Side-chain substitutions in a minibinder against a bacterial HicB-like antitoxin

The target is a bacterial HicB-like antitoxin domain-containing protein from a toxin-antitoxin system, and the sequence used may represent a single domain. The site spans strands, part of a helix and adjoining loops. The binder is a helical miniprotein of 68 residues. All structures and effects on binding described here are computed, not measured.

Target sequence: MLYPAYVHIGDDQHAHGVTIPDFPGCFSAADEWEDLPHMIQEAAEVYFEGEDMPVPAPTPLEQLAANPEYQGGVWLLVDIDLSKLKVKAKRVNITMSENLLHEIDRYAEQYHMTRSGLLAQAADQYIHRKQSA

Starting binder sequence: SKLSPAAKRKIVKRMVKNYIAYVASLPEPLSEEEVMEELEKILRFRGVPEEEWEEIKEEVRERIKELR

Predicted structure:
């Protein structure tokens, strides 16, 4: 799934510094651009390991870019494999329409997430959708 | 299932390592107050007992100096 990453571009003396705004407190850095996706994936895996929380849905980039707190860096979209995140979970049984389940599984495969991960993210996003400024 | 204390410590060490790498990457150094304020949020997020914070803060301070 694509997440906005805020990157402070490095130089000969500094690595590229990265934060993921949708994962508050998730920090990473890479010496080379080629290493950035791997370093972000590892940081996300550490961030969620054993946590009792749904994986937040990505915030639209244009919404983040409007926030004046982000200065001096650049925005990138990074694919994070959510299926590798080991969040704390409870096993449950559910029933739903076959047609909806097929759509869920297709979407989850396309965006590198589990069926349960997608359902949790969608429910969390829906529950919090009416938050006013 | 619950994580063991050893697994929890390993996770905290990895998060702190990633944070140190990020802080060291910034061309404009953060103040010590800024560094420690964000570190405290990380430690609270992972449920690290407050009696352990000062030792971790001192280690972070030393490691950031080594990387710059």

The target presents His8, Gly17, Val18 and Phe27 on its strands, Val46 and Tyr47 on the helix, and Glu49 and Glu51 in the following loop. Each candidate is made from, and compared with, the baseline, meaning the best design so far. Substitutions always refer to the binder.

Candidate 1, E38Y with F45L, scores below the starting design. Both positions lie in the binder's second helix. Glu38 rests on target Phe27, whereas tyrosine finds no stable partner. Phe45 spans target Tyr47, Glu51 and Met53, but the smaller leucine reaches only Tyr47, and binder Met15 also leaves target Val46. Reduced packing is a plausible cause.

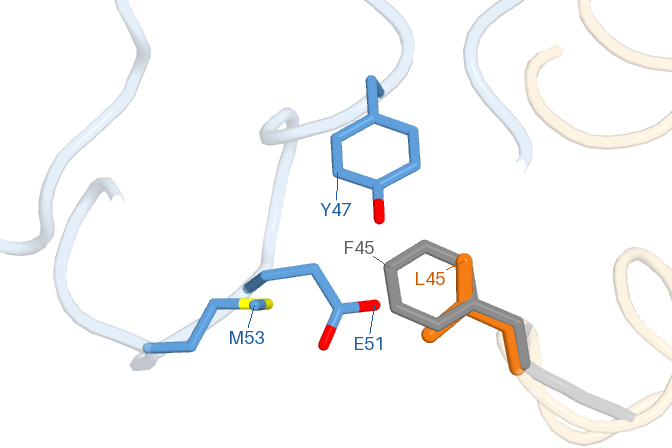
F45L near target Tyr47, Glu51 and Met53, with the old side chain gray, the new one orange and target residues blue. Dashes in these pictures mark polar contacts in a single prediction; the text follows the consensus of the predictions, so the two can differ.

Candidate 2 pairs R14K with Y22T in the first helix and is predicted to impair binding severely. Arg14 normally lies against target Val46, and Tyr22 covers target His8, Gly17, Val18 and Phe27. The variant has no reliable binding pose. Lysine preserves the charge of arginine, so loss of the broad ring at position 22 is the likelier explanation.

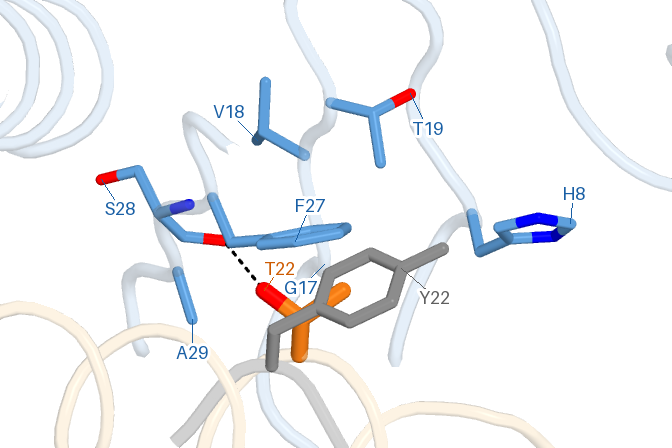
Y22T with target His8, Gly17, Val18 and Phe27.

A21H and I42L, in candidate 3, are predicted to weaken binding. In the first helix, histidine packs on target Ala29, which alanine only grazes. In the second, Ile42 sits against target Phe27, while leucine merely brushes Phe27 and Gly25. The isomers are similarly hydrophobic, suggesting that shape matters here.

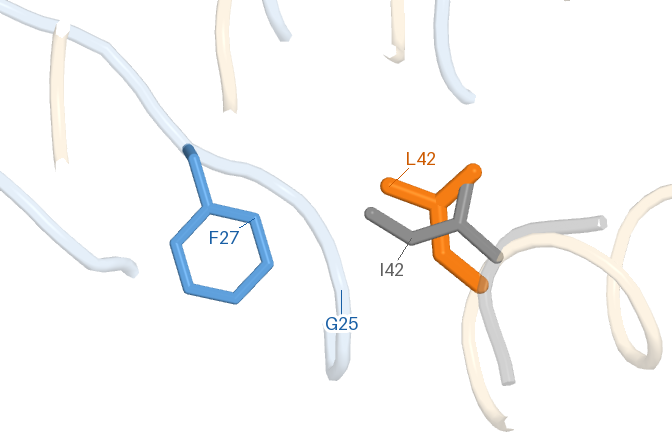
I42L beside target Gly25 and Phe27.

Candidate 4, carrying Y22W and R46M, scores far below the baseline. The bulkier tryptophan gains target Thr19 but gives up His8. Arg46, in the second helix, forms a salt bridge with target Glu51 and hydrogen bonds to the backbone of Tyr47 and Glu49; methionine can do neither and hardly reaches Glu51. The binder's Met15 and Phe45 also lose target Val46 and Glu51, respectively. The missing polar network probably contributes, although tryptophan may share the cost.

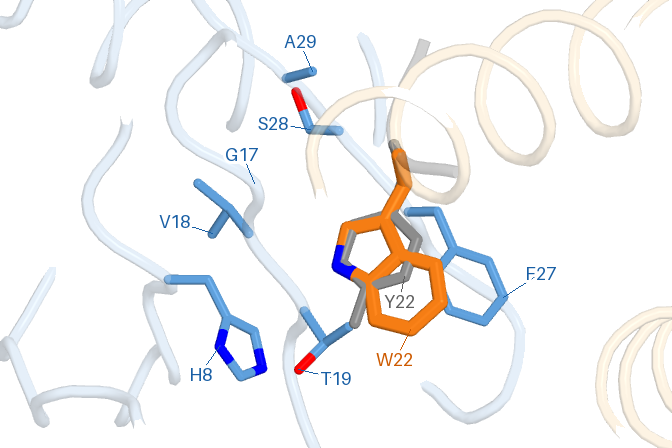
Y22W with target His8, Gly17, Val18, Thr19 and Phe27.

In candidate 5, Y22R and E38K are predicted to weaken binding greatly. Both original residues touch target Phe27, and the variant cannot be placed on the target with confidence. Two flexible, positively charged chains may be poorly suited to this largely nonpolar patch.

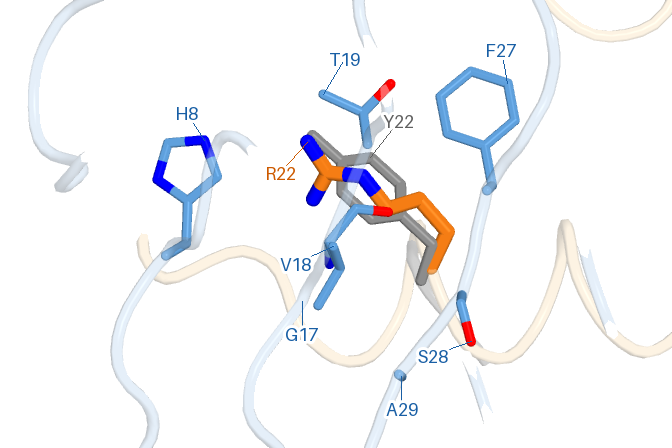
Y22R, superposed on the baseline pose, near target His8, Val18 and Phe27.

Candidate 6 combines L3Y, N18Y and S25H and scores far below the baseline. Near the binder's N-terminus, Tyr3 keeps leucine's contact with target Gly50, hydrogen bonds to its backbone and reaches Glu49. In the first helix, Tyr18 packs on target Ala43 and Val46, where asparagine made only glancing contacts nearby. His25 retains target Ala15, bonds to its backbone and adds His14. Binder Pro27 gains target His8, while binder Met15 loses Val46. These mostly added contacts do not explain the outcome.

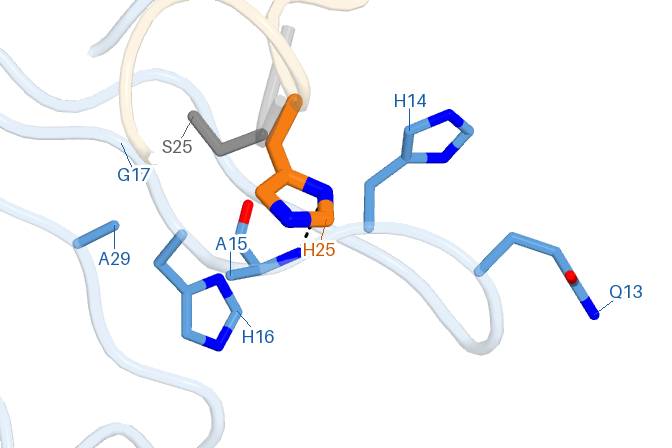
S25H near target His14 and Ala15.

I11M with E38V, candidate 7, is predicted to impair binding. Methionine in the first helix lies against target Glu49 as isoleucine does, and valine stays on target Phe27. The only lost contact is between binder Met15 and target Val46, leaving the cause uncertain.

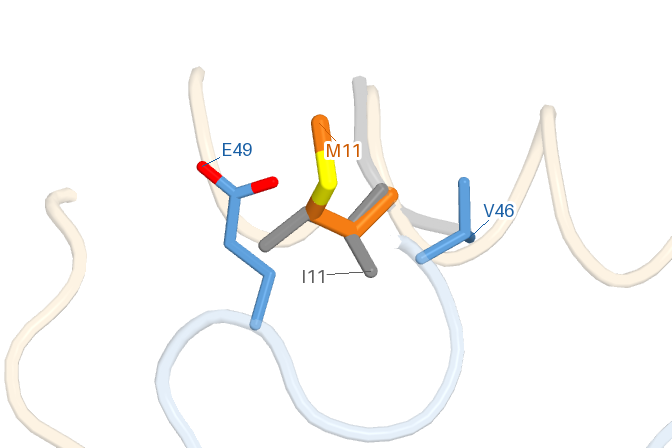
I11M beside target Val46 and Glu49.

Candidate 8 introduces L3K, I11L and S25A and scores about level with the baseline, which is retained. Lys3 trades packing on target Gly50 for a salt bridge with Glu49. Leu11 keeps target Glu49, and Ala25 keeps target Ala15, suggesting that the serine hydroxyl is dispensable. Binder Met15 again leaves target Val46, so that loss need not bring a net penalty.

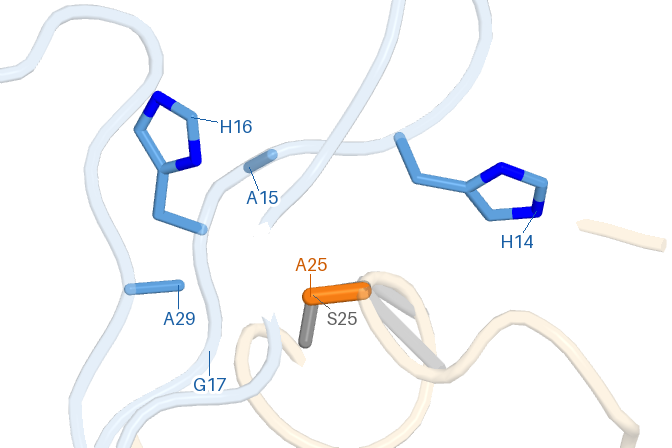
S25A near target His14, Ala15 and Gly17.

For candidate 9, E38N, I42R and R46Q are predicted to impair binding severely. No dependable pose emerges. Along the second helix, the substitutions alter both residues touching target Phe27, put a charge in place of a hydrophobic group and remove the positive partner of target Glu51. Any of these could contribute.

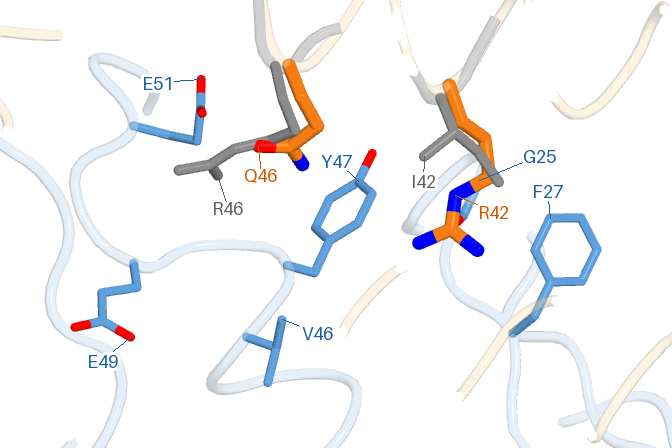
R46Q and I42R, superposed on the baseline pose, with target Phe27, Tyr47, Glu49 and Glu51.

Candidate 10, A21Y with E38S, scores below the baseline. Tyr21 extends well beyond alanine, packing on target Ala15, Ala29, Ala30 and Met39 and hydrogen bonding to Asp31. Ser38 still touches target Phe27. However, binder Met15 loses target Val46 and binder Phe45 loses target Glu51, so the new contacts may come at the expense of fit elsewhere.

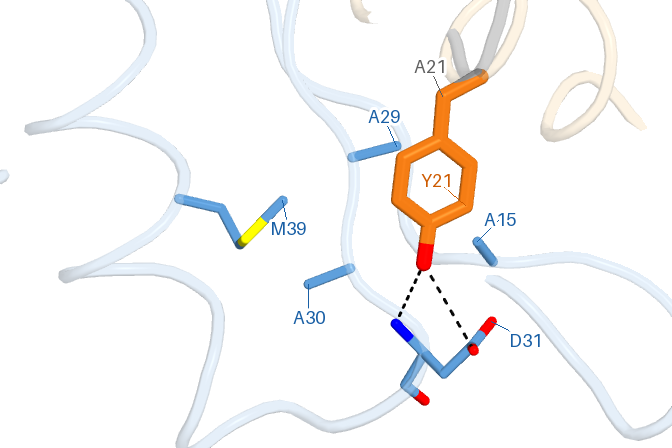
A21Y among target Ala15, Ala29, Ala30, Asp31 and Met39.

Candidate 11 contains I11F and F45Y and is predicted to weaken binding. Phe11 keeps isoleucine's contact with target Glu49. Tyr45 holds target Tyr47 and Met53 but loses Glu51, and binder Met15 separates from target Val46. The added hydroxyl may shift the ring unfavorably, though Phe11 could also be responsible.

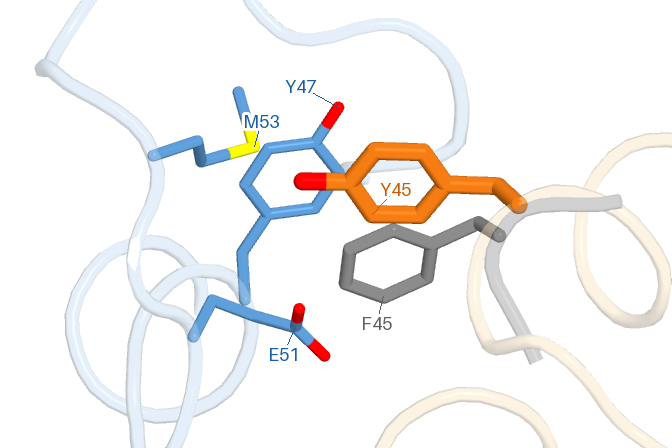
F45Y with target Tyr47, Glu51 and Met53.

R14L and Y22F, in candidate 12, leave predicted binding essentially unchanged and are not adopted. Leucine packs on target Val46 as arginine does, although binder Met15 loses that contact. Phe22 preserves the packing of tyrosine and adds target Thr19. Position 14 thus appears not to need a charge, and the ring at position 22 seems more important than its hydroxyl.

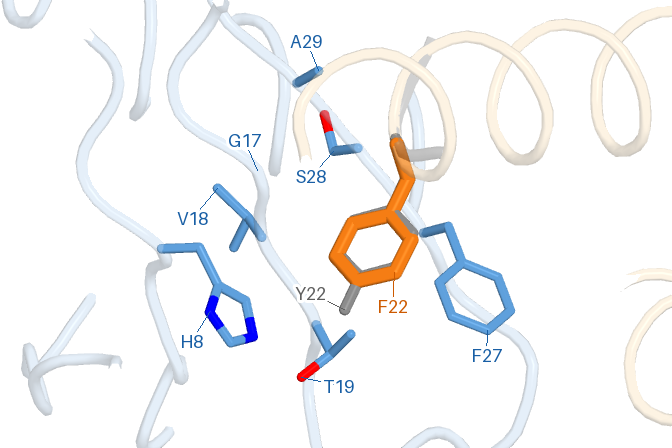
Y22F with target His8, Gly17, Val18, Thr19 and Phe27.

Candidate 13, with L3I, A24S and F45H, scores below the baseline. Ile3 only skims target Glu49 and Gly50, loosening leucine's hold on Gly50. Ser24, in the first helix, is as marginal to target His14 as alanine. His45 retains target Glu51 but loses Tyr47 and Met53, consistent with a smaller, polar ring covering those hydrophobic side chains poorly.

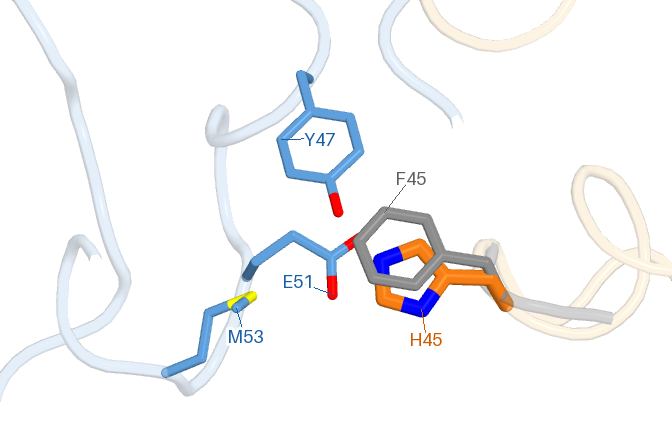
F45H near target Tyr47, Glu51 and Met53.

Candidate 14 combines I11M, Y22F and I42K and is predicted to weaken binding greatly. Its pose is too uncertain to assign contacts. Met11 and Phe22 each maintained their packing in earlier candidates, so suspicion falls on Lys42, which places a charge where isoleucine meets target Phe27.

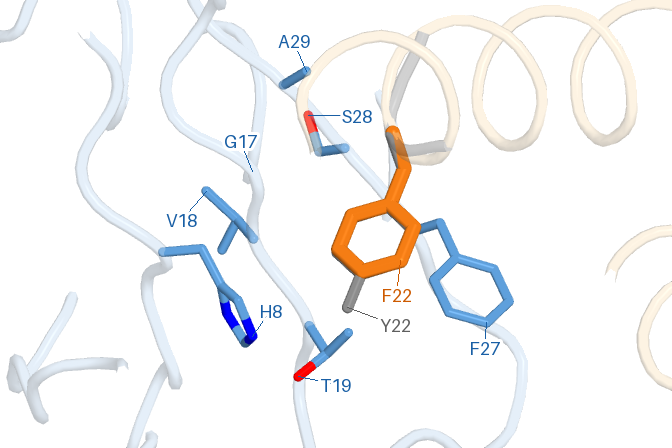
Y22F near target His8, Val18 and Phe27.

S1Y, P27N and F45H together put candidate 15 far below the baseline. At the previously unengaged N-terminus, Tyr1 grazes target Lys88. In the loop after the first helix, Asn27 hydrogen bonds to target His14, which proline scarcely touches, and binder Ser25 gains a bond to the backbone of target Gly17. His45 again holds only target Glu51. The new hydrogen bonds apparently do not offset the lost packing, though why the drop exceeds that of candidate 13 is unclear.

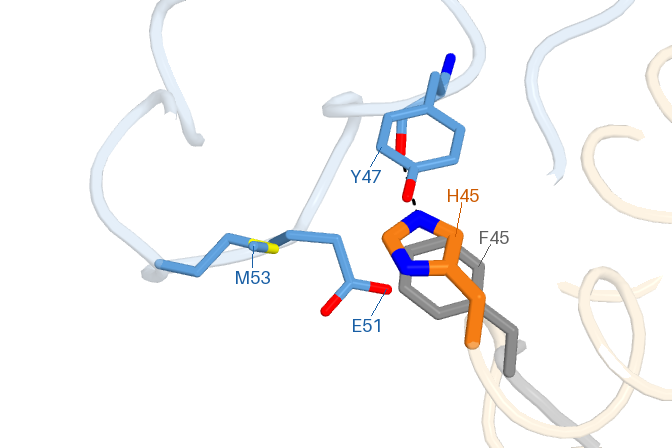
F45H beside target Tyr47, Glu51 and Met53.

Candidate 16, K2N with R14K, is predicted to improve binding and becomes the baseline. Neither lysine nor asparagine at position 2 makes steady contact with the target, and Lys14 packs on target Val46 as arginine did. The contacts do not account for the gain, but the result supports Y22T as the main liability in candidate 2.

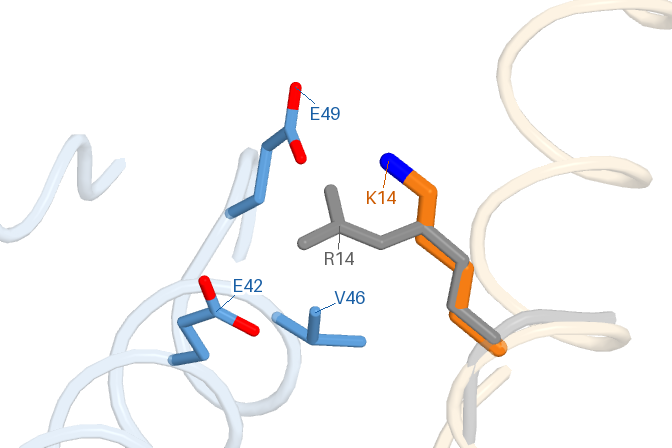
R14K near target Glu42, Val46 and Glu49.

Y19F, A21T and A24P, all in the first helix of candidate 17, are predicted to impair binding. Phe19 keeps tyrosine's contact with target Phe27, while Thr21 and Pro24, like the alanines before them, hardly reach target Ala29 and His14. Binder Pro27 gains target His8, but binder Ser25 loses target Ala15. Proline lacks a backbone hydrogen bond donor and may distort the helix end.

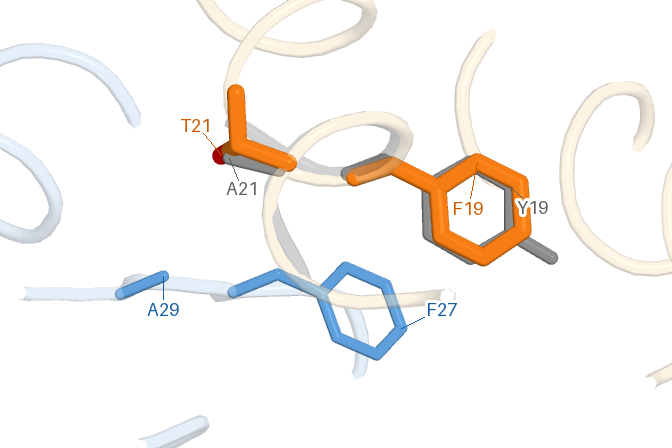
Y19F and A21T with target Phe27 and Ala29.

Candidate 18 introduces S25A, P27K and I64V and is predicted to strengthen binding, so it replaces the baseline. Ala25 preserves packing on target Ala15, and position 64, in the third helix, stays out of the interface. Where proline only brushed target His14, Lys27 lies along target Gly10, Asp11 and His14 and hydrogen bonds to the backbone of Ile9. A long, positively charged chain suits this acidic loop and is the likeliest source of the gain, although it is not tested alone.

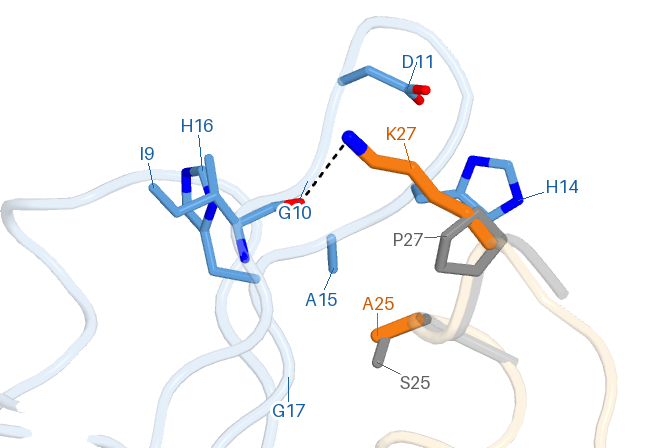
S25A and P27K with target Ile9, Gly10, Asp11, His14 and Ala15.

Candidate 19, A7E with N18L, scores about the same as the baseline and is not kept. Position 7, in the first helix, has no stable target contact with either residue. Leu18 packs on target Ala43 and Val46, whereas asparagine only skims Phe27, Ser28 and Ala43, yet the added hydrophobic contact brings no evident benefit.

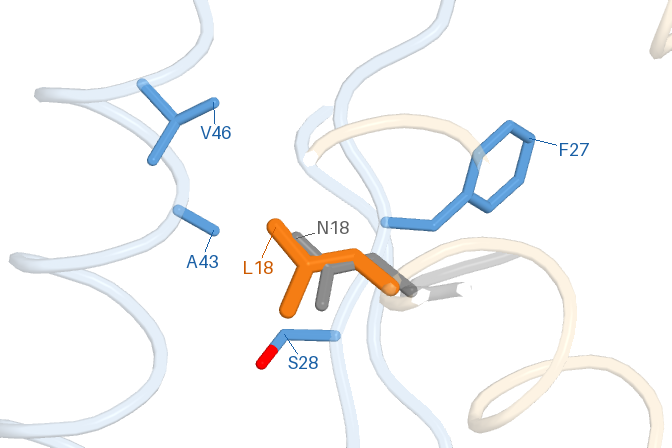
N18L among target Phe27, Ser28, Ala43 and Val46.

The best design overall is candidate 18, which carries K2N, R14K, S25A, P27K and I64V and scores far above the starting design. In its confidently predicted interface, binder Tyr22 also hydrogen bonds to target His8, and binder Met15 packs on target Tyr47.

Final binder sequence: SNLSPAAKRKIVKKMVKNYIAYVAALKEPLSEEEVMEELEKILRFRGVPEEEWEEIKEEVRERVKELR

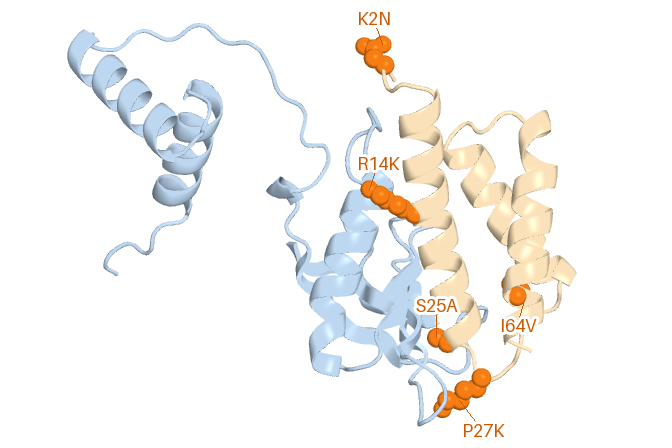
The final complex, with the target pale blue, the binder pale orange and side chains that differ from the start as orange spheres.

The predictions favor a binder that covers the nonpolar patch around target Phe27 and anchors to the loops on either side. Binder position 22 suits tyrosine or phenylalanine over target His8, Gly17, Val18 and Phe27, supported by Tyr19, Glu38 and Ile42 on Phe27 and Leu26 on His8. Position 45 favors phenylalanine across target Tyr47, Glu51 and Met53, and position 46 favors arginine, which pairs with Glu51 and bonds to the nearby backbone. At the other end, the favored combination is a small residue at 25 against target Ala15 and lysine at 27 along the Ile9 to His14 loop. Position 14 accepts several side chains able to pack on target Val46, with lysine in the best design.

The predictions argue against threonine, arginine or tryptophan at 22, a positive charge at 42, and replacement of Glu38, Phe45 or Arg46. Added bulk at 21 and proline at 24 also appear only in lower-scoring candidates. Because every candidate carries several substitutions, these preferences remain inferences, and extra contacts alone are a poor guide to predicted binding.